Q: The target is Tim10-B from Xenopus laevis, a subunit of the mitochondrial import inner membrane translocase.

Its sequence: MDPLKAQQLAAELEVEMMADMYNRMTGACHKKCVPPHYKEAELSKGESVCLDRCVSKYLDIHERMGKKLTELSLQDEELMKKMQQGVTST

The starting minibinder, 64 residues long: PPPLSSPSARFRAAFLTALRFAKSHGPAALGRMFSAVERLTDRFMDGEDVDEDEIERNARRRLQ

Structure prediction before any mutation:
């Protein structure tokens, strides 16, 4: 595969992954805030407030969980290094 | 004073964190993270208190 084509495909996959994340967030909040049997073309004021609240909390939780996962991954890496040092040291 | 963060800026920051996590733990673990975020958000919208300790407990389970 041409290296330029490989770079283009990687960028497209990242865009698709970003779109997937966006769709997951908006789908979850839409399901929570917009009744399935209601057929208005535009969102009500209450539905818009609910969606804003849901999206804000979703991003807050995502950011906090990401920080914790990063912290825990760094702890695992340090533990692995110490275990290898313990095996190889005298 | 700095300008207010836009929702798209916050979303891009969350996406970069998710991308970094996927590189370290693989796409299956990323999917489990997304599901946990969705569930915690759903519980918050139902009136439950979702605090830092609950988020940490869910993060630890996703690394197992």
């Amino acid at each position: 595969m041409d290296p330029l084509k490989a770079q283009q495909l990687a960028a497209e996959l990242e865009v698709e992954m970003m779109a997937d994340m966006y769709n997951r967030m908006t789908g979850a909040c839409h399901k929570k805030c917009v009744p399935p049997h209601y057929k208005e073309a535009e969102l009500s004021k209450g539905e818009s407030v609910c969606l804003d609240r849901c999206v804000s909390k979703y991003l807050d939780i995502h950011e906090r969980m990401g920080k914790k996962l990063t912290e825990l991954s760094l702890q695992d890496e340090e533990l692995m290094k110490k275990m290898q040092q313990g095996v190889t040291s005298t | 004073p700095p300008p207010l963060s836009s929702p798209s800026a916050r979303f891009r920051a969350a996406f970069l964190t998710a991308l970094r996590f996927a590189k370290s733990h693989g796409p299956a673990a990323l999917g489990r993270m997304f599901s946990a975020v969705e569930r915690l958000t759903d519980r918050f919208m139902d009136g439950e208190d979702v605090d830092e300790d609950e988020i940490e407990r869910n993060a630890r389970r996703r690394l197992q």

Where does the binder sit?

A: Its three helices lie against a helical site on the target. The site has nonpolar patches around Met18 and Met21 and from Tyr58 to Leu72, along with charged residues such as Arg24, Lys32 and Lys68. Structures and outcomes are computed rather than measured, with each variant judged by how a model rates its interface.

Q: What does F34L+S35D+D42G do in helix 2? Binder Phe34 rests against target Met21, Arg24 and His62, binder Ser35 has no steady partner, and binder Asp42 pairs with target Lys32.

A: It scores above the start and becomes the incumbent, the design on which further changes are made. Leu34 keeps only target Arg24, Asp35 forms a salt bridge to that arginine, and Gly42 gives up its bridge. The new charge pair may help, but the changes come together, so none can take the credit.

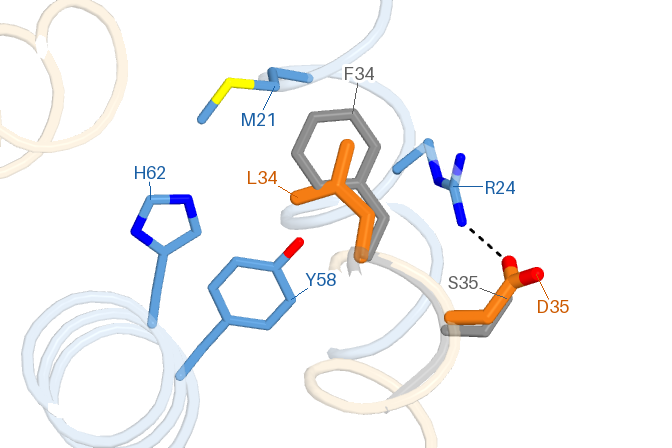
F34L and S35D near target Met21, Arg24, Tyr58 and His62, with old side chains gray, new ones orange and target residues blue. Each close-up shows one of several predicted models, with close polar atoms joined by dashes; a bond that most other predictions lack is treated as absent in the text.

Q: And A18I+T41V+N58F, one change in each helix? Binder Ala18 touches target Met21, Thr41 meets target Tyr58, and Asn58 grazes target Met65.

A: This scores below the incumbent. Ile18 reaches target Met17, Met21 and His62, Val41 keeps Tyr58, and Phe58 settles on Met65. Binder Phe11 and Phe15 lose some methionine contact, so added bulk at 18 may disturb its neighbors.

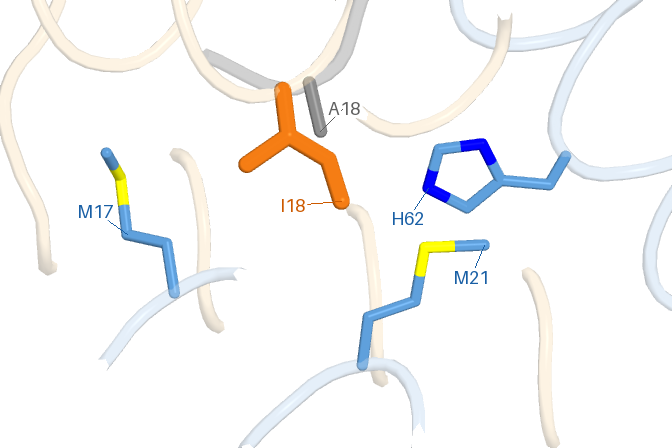
A18I with target Met17, Met21 and His62.

Q: Binder Met45, in helix 2, lies against target Lys32, Arg53 and Cys54. How does M45R fare?

A: It comes out about level, and the incumbent stays. Arg45 only skims target Lys32 and Lys57, unsurprising among positive charges. New backbone hydrogen bonds linking binder Thr41 and Phe44 to target Lys32 may compensate.

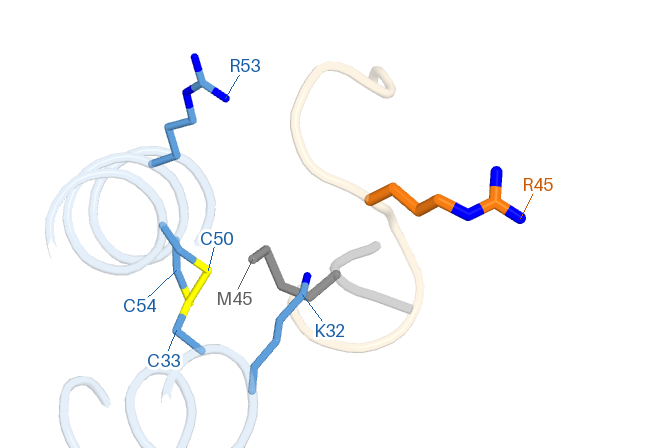
M45R with target Lys32, Cys33, Cys50, Arg53 and Cys54.

Q: What about R10Y in helix 1? The arginine touches target Leu59, hydrogen-bonds to Ser56 and forms a salt bridge with Glu63.

A: The variant scores below the incumbent. Tyr10 keeps target Leu59 but loses both polar links, suggesting that a long, positive side chain suits this spot better than a neutral ring.

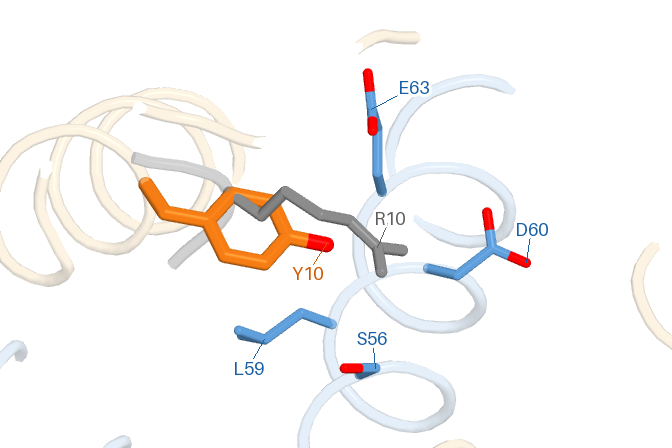
R10Y with target Ser56, Leu59, Asp60 and Glu63.

Q: Binder Leu30, in helix 2, just brushes target Met17. What happens with L30I?

A: It scores below the incumbent. Ile30 has no steady target contact, and binder Ala18 loses target Met21. Branching near the backbone might shift the helix, but the contacts offer no clear explanation.

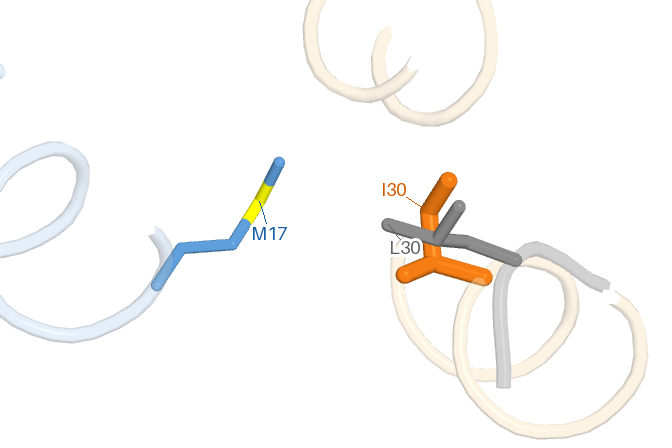
L30I with target Met17.

Q: How about L34H+D35R+I55L? Binder Leu34 and Asp35 both engage target Arg24, while binder Ile55, in helix 3, sits against target Ile61, Arg64 and Met65.

A: Together they score below the incumbent. His34 touches target Met21 and Arg24 and hydrogen-bonds to His62, but Arg35 puts a like charge beside Arg24, and Leu55 keeps only target Arg64. Repulsion and lost nonpolar contact are both plausible causes.

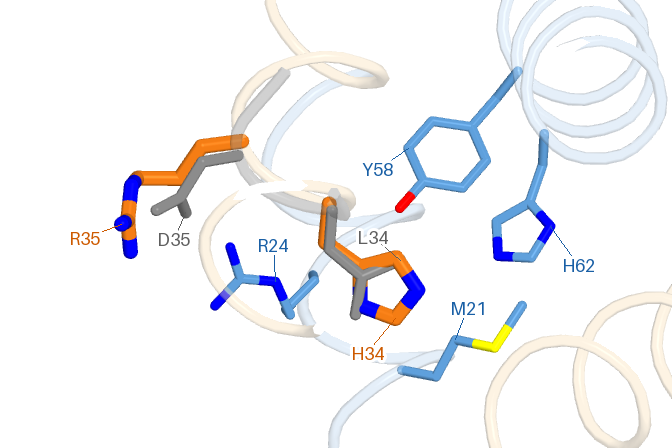
L34H and D35R with target Met21, Arg24, Tyr58 and His62.

Q: In helix 2, binder Leu40 meets target Ile61, Gly42 grazes target Lys32, and Phe44 lies along target Arg53 and Lys57. What does L40V+G42A+F44Y give?

A: Roughly a tie, so it is not kept. Val40 holds target Ile61, Ala42 meets Lys32, and Tyr44 hydrogen-bonds to Arg53 while staying on Lys57. Losses elsewhere, including binder Arg10's bond to target Ser56, may offset the gains.

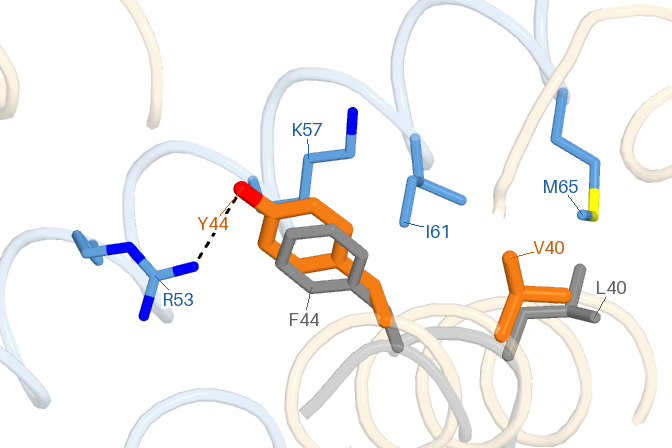
F44Y and L40V with target Arg53, Lys57, Ile61 and Met65.

Q: And E38D? This helix 2 glutamate bridges to target Arg24 and also touches Ala28 and Tyr58.

A: It scores about even, and Glu38 stays. The shorter Asp38 loses target Ala28 but keeps the salt bridge and adds a hydrogen bond to Tyr58. Either acid seems able to serve the arginine.

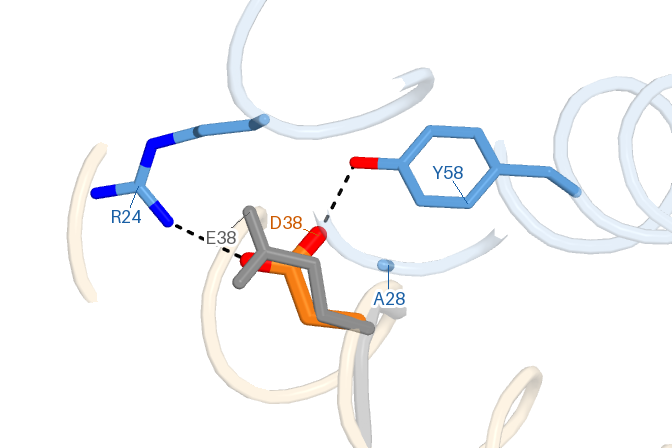
E38D with target Arg24, Ala28 and Tyr58.

Q: What of M45V+I55F+E56D? Binder Met45 contacts target Lys32, Arg53 and Cys54. In helix 3, Ile55 contacts target Ile61, Arg64 and Met65, and Glu56 lies against target Lys68.

A: There is no real difference, and the incumbent remains. Val45 retains target Lys32 and Cys54, Phe55 keeps the isoleucine's partners, and Asp56 forms a salt bridge with Lys68. Each replacement probably does much the same job as before.

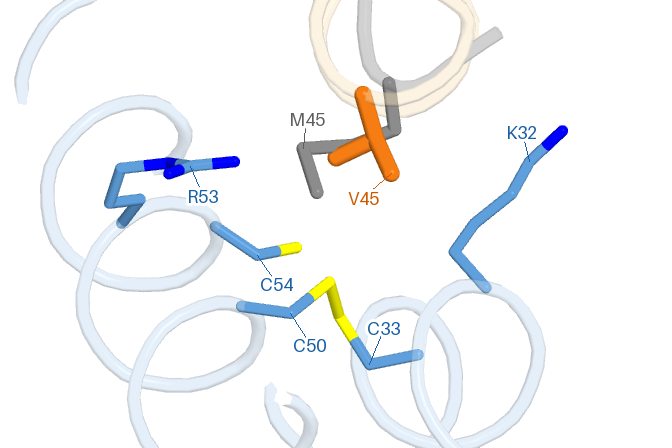
M45V with target Lys32, Cys33, Cys50, Arg53 and Cys54.

Q: Binder Phe15, in helix 1, covers target Glu14, Met17, Met18 and Met21. How does F15Y compare?

A: It is level with the incumbent and is not adopted. Tyr15 covers the same residues, so the ring appears to do the work, with little effect from the hydroxyl.

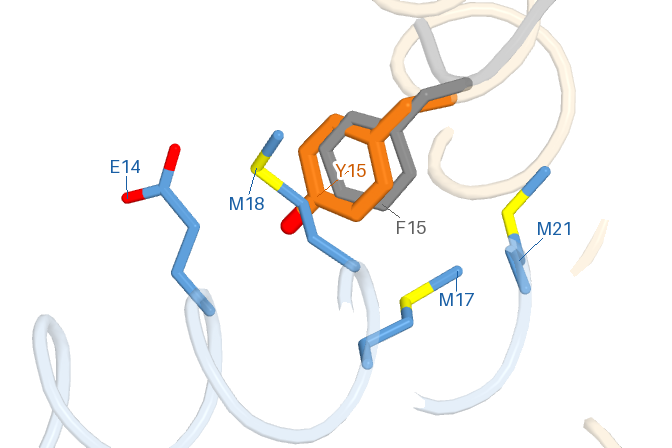
F15Y with target Glu14, Met17, Met18 and Met21.

Q: What happens with F44A, where the helix 2 ring lies along target Arg53 and Lys57?

A: This variant scores above the incumbent and replaces it. Ala44 has only glancing contact with target Lys57 and Ile61, while binder Thr41 and Met45 now reach Lys57. Removing the ring may let this end of the helix settle better against the target.

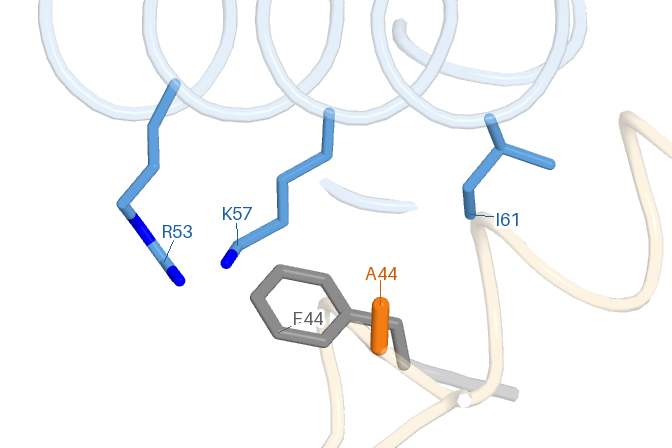
F44A with target Arg53, Lys57 and Ile61.

Q: And V37H+T41Y+A44E, along the same helix? Binder Val37 nestles among target Tyr58, Ile61, His62 and Met65. Thr41 meets target Lys57 and Tyr58, and Ala44 skims target Lys57 and Ile61.

A: It scores far below the incumbent. The binder cannot be placed reliably, so there are no new contacts to read. Larger side chains at 37 and 41 may not fit, though no single change can be blamed.

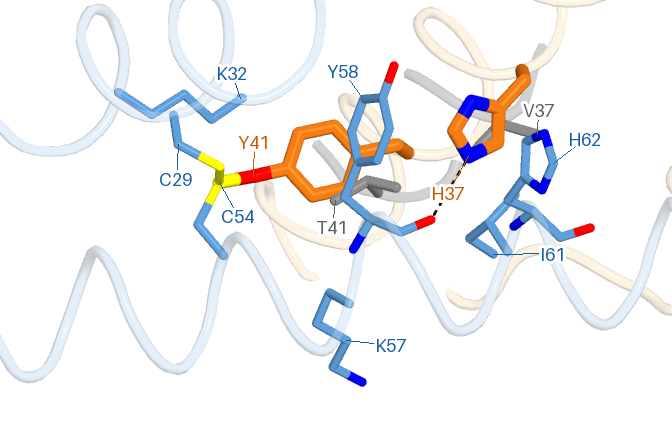
V37H and T41Y with target residues including Lys57, Tyr58, Ile61 and His62.

Q: How does F11M+G31W+E52Q do? In helix 1, Phe11 contacts target Met18, Met21, Tyr22, Met25 and Leu59. Gly31 in helix 2 grazes target Arg24, and Glu52 in helix 3 pairs with target Arg64.

A: The combination scores below the incumbent. Met11 keeps only target Tyr22 and Leu59, Trp31 leans on target Asp20 and Arg24, and Gln52 loses the salt bridge. Thinner methionine contact, the missing charge or the tryptophan's bulk could each contribute.

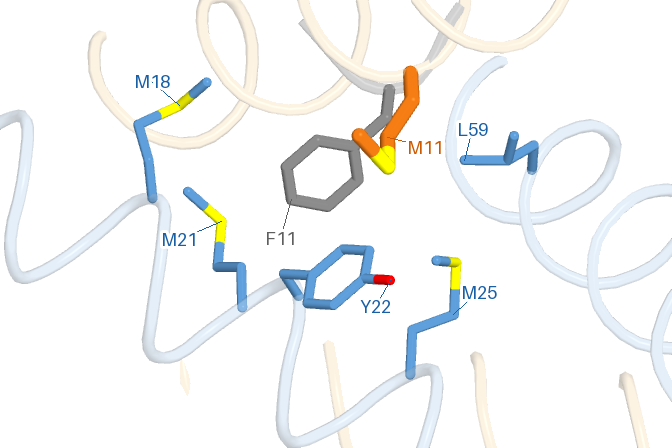
F11M with target Met18, Met21, Tyr22, Met25 and Leu59.

Q: Binder Ser24, in helix 1, has no lasting target contact. What does S24R do?

A: The result is about even, so the serine stays. The new arginine bridges to target Glu77, while binder Glu56 loses its bridge to target Lys68. Gains and losses may simply cancel.

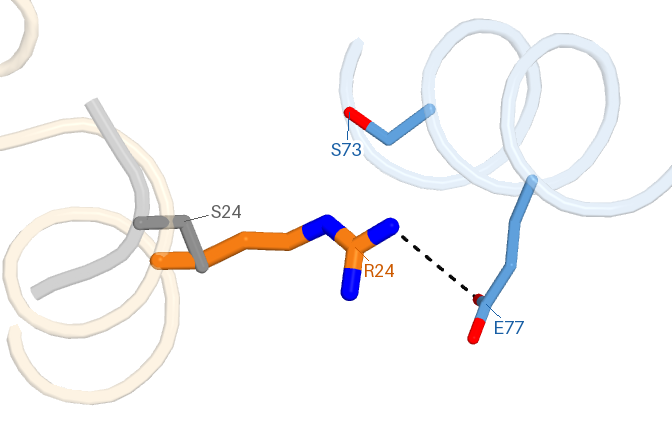
S24R with target Ser73 and Glu77.

Q: What about R62I in helix 3, where the arginine rests on target Leu69?

A: It scores above the incumbent and is carried forward. Ile62 touches both Met65 and Leu69 of the target, and binder His25 gains a hydrogen bond to target Ser73. A hydrocarbon side chain probably suits this greasy surface better than a charged one.

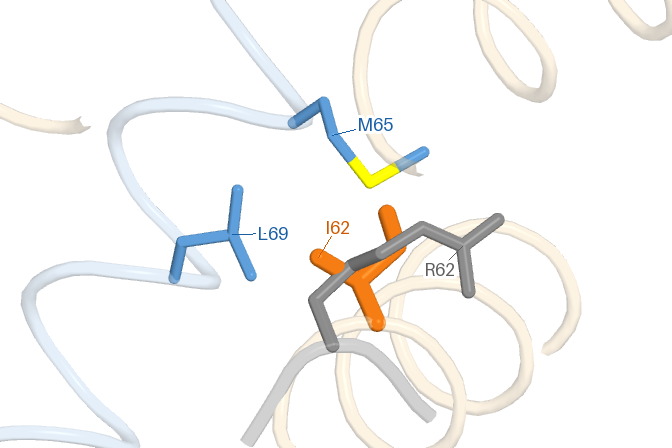
R62I with target Met65 and Leu69.

Q: And F11L+M33S+A44V? Binder Phe11 covers target Met18, Met21, Tyr22 and Met25. In helix 2, Met33 touches target His62, Met65 and Leu69, and Ala44 brushes target Lys57 and Ile61.

A: They roughly tie with the incumbent, which stands. Leu11 keeps target Tyr22 and Met25, Ser33 hardly reaches Leu69, and Val44 meets Lys57. Binder Leu19 picks up target Met18 and Met21, perhaps covering for the lost ring.

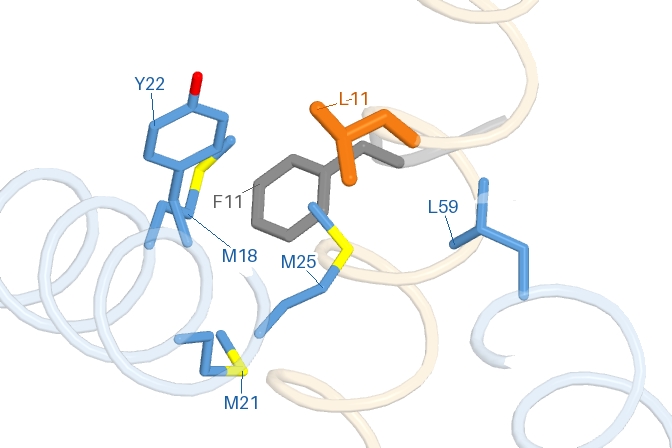
F11L with target Met18, Met21, Tyr22, Met25 and Leu59.

Q: Binder Ala59, in helix 3, sits against target Lys68 and Leu69. How does A59I fare?

A: It scores level and is not kept. Ile59 adds target Met65 and Leu72, but binder Met33 loses Leu69 and binder Val37 loses Met65. The larger side chain seems mostly to take over surface already covered.

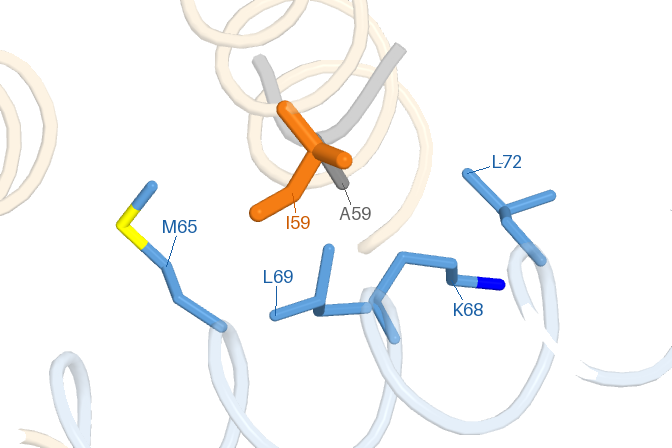
A59I with target Met65, Lys68, Leu69 and Leu72.

Q: What does M33E do, given that this methionine lies on target His62, Met65 and Leu69?

A: It makes little difference, and Met33 stays. Glu33 drops target Met65, keeps Leu69 and hydrogen-bonds to His62, which may repay the lost nonpolar contact.

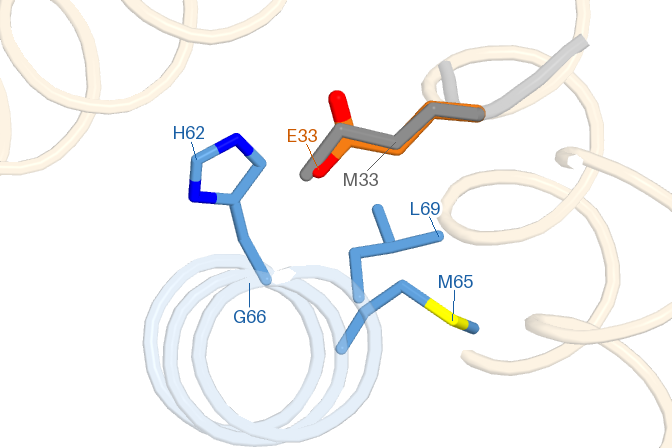
M33E with target His62, Met65, Gly66 and Leu69.

Q: And L30A, at the helix 2 leucine that grazes target Met17?

A: It is on a par with the incumbent, which remains. Ala30 has no steady target contact. Ile30 had none either and scored below its incumbent, so the trouble there may be isoleucine's shape more than the loss of Met17.

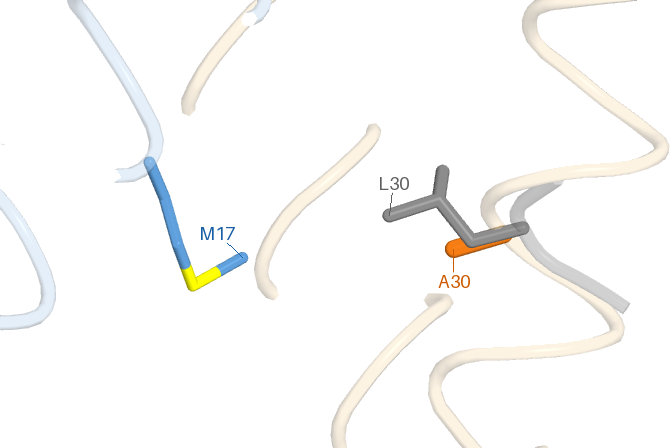
L30A with target Met17.

Q: Which design is best overall?

A: The one carrying F34L+S35D+D42G+F44A+R62I. It scores far above the start, and its interface is predicted with confidence.

Its sequence: PPPLSSPSARFRAAFLTALRFAKSHGPAALGRMLDAVERLTGRAMDGEDVDEDEIERNARRILQ

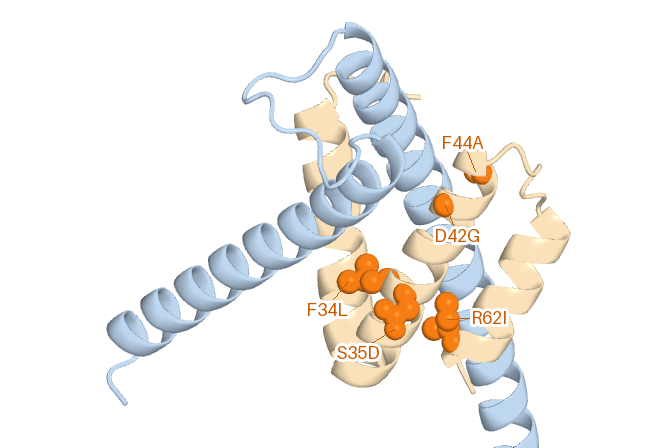
The whole final complex, with the target pale blue, the binder pale orange and side chains that differ from the start as orange spheres.

Q: What does this target want from a binder?

A: The predictions favor a nonpolar face edged with matching charges. On helix 1, rings at 11 and 15 cover the target's methionine patch, though leucine at 11 is tolerated in one combination. On helix 2, compact Val37 and Thr41 fit against target Tyr58, and alanine is preferred to phenylalanine at 44. On helix 3, Ile55, Ile62 and Leu63 line the target's stretch from Met65 to Leu72. Around this face, the favored design places acids at 35 and 38 for target Arg24, at 46 for Lys32, at 52 for Arg64 and at 56 for Lys68, with arginine at 10 for Glu63. Binder positions 33 and 45 accept quite different chemistry.

The predictions disfavor tyrosine at 10 and isoleucine at 30. Less certainly, because these come in combinations, they disfavor bulk at 18, large side chains at 37 and 41, and a positive charge at 35. An added contact often brings no gain in predicted binding when others are lost along with it.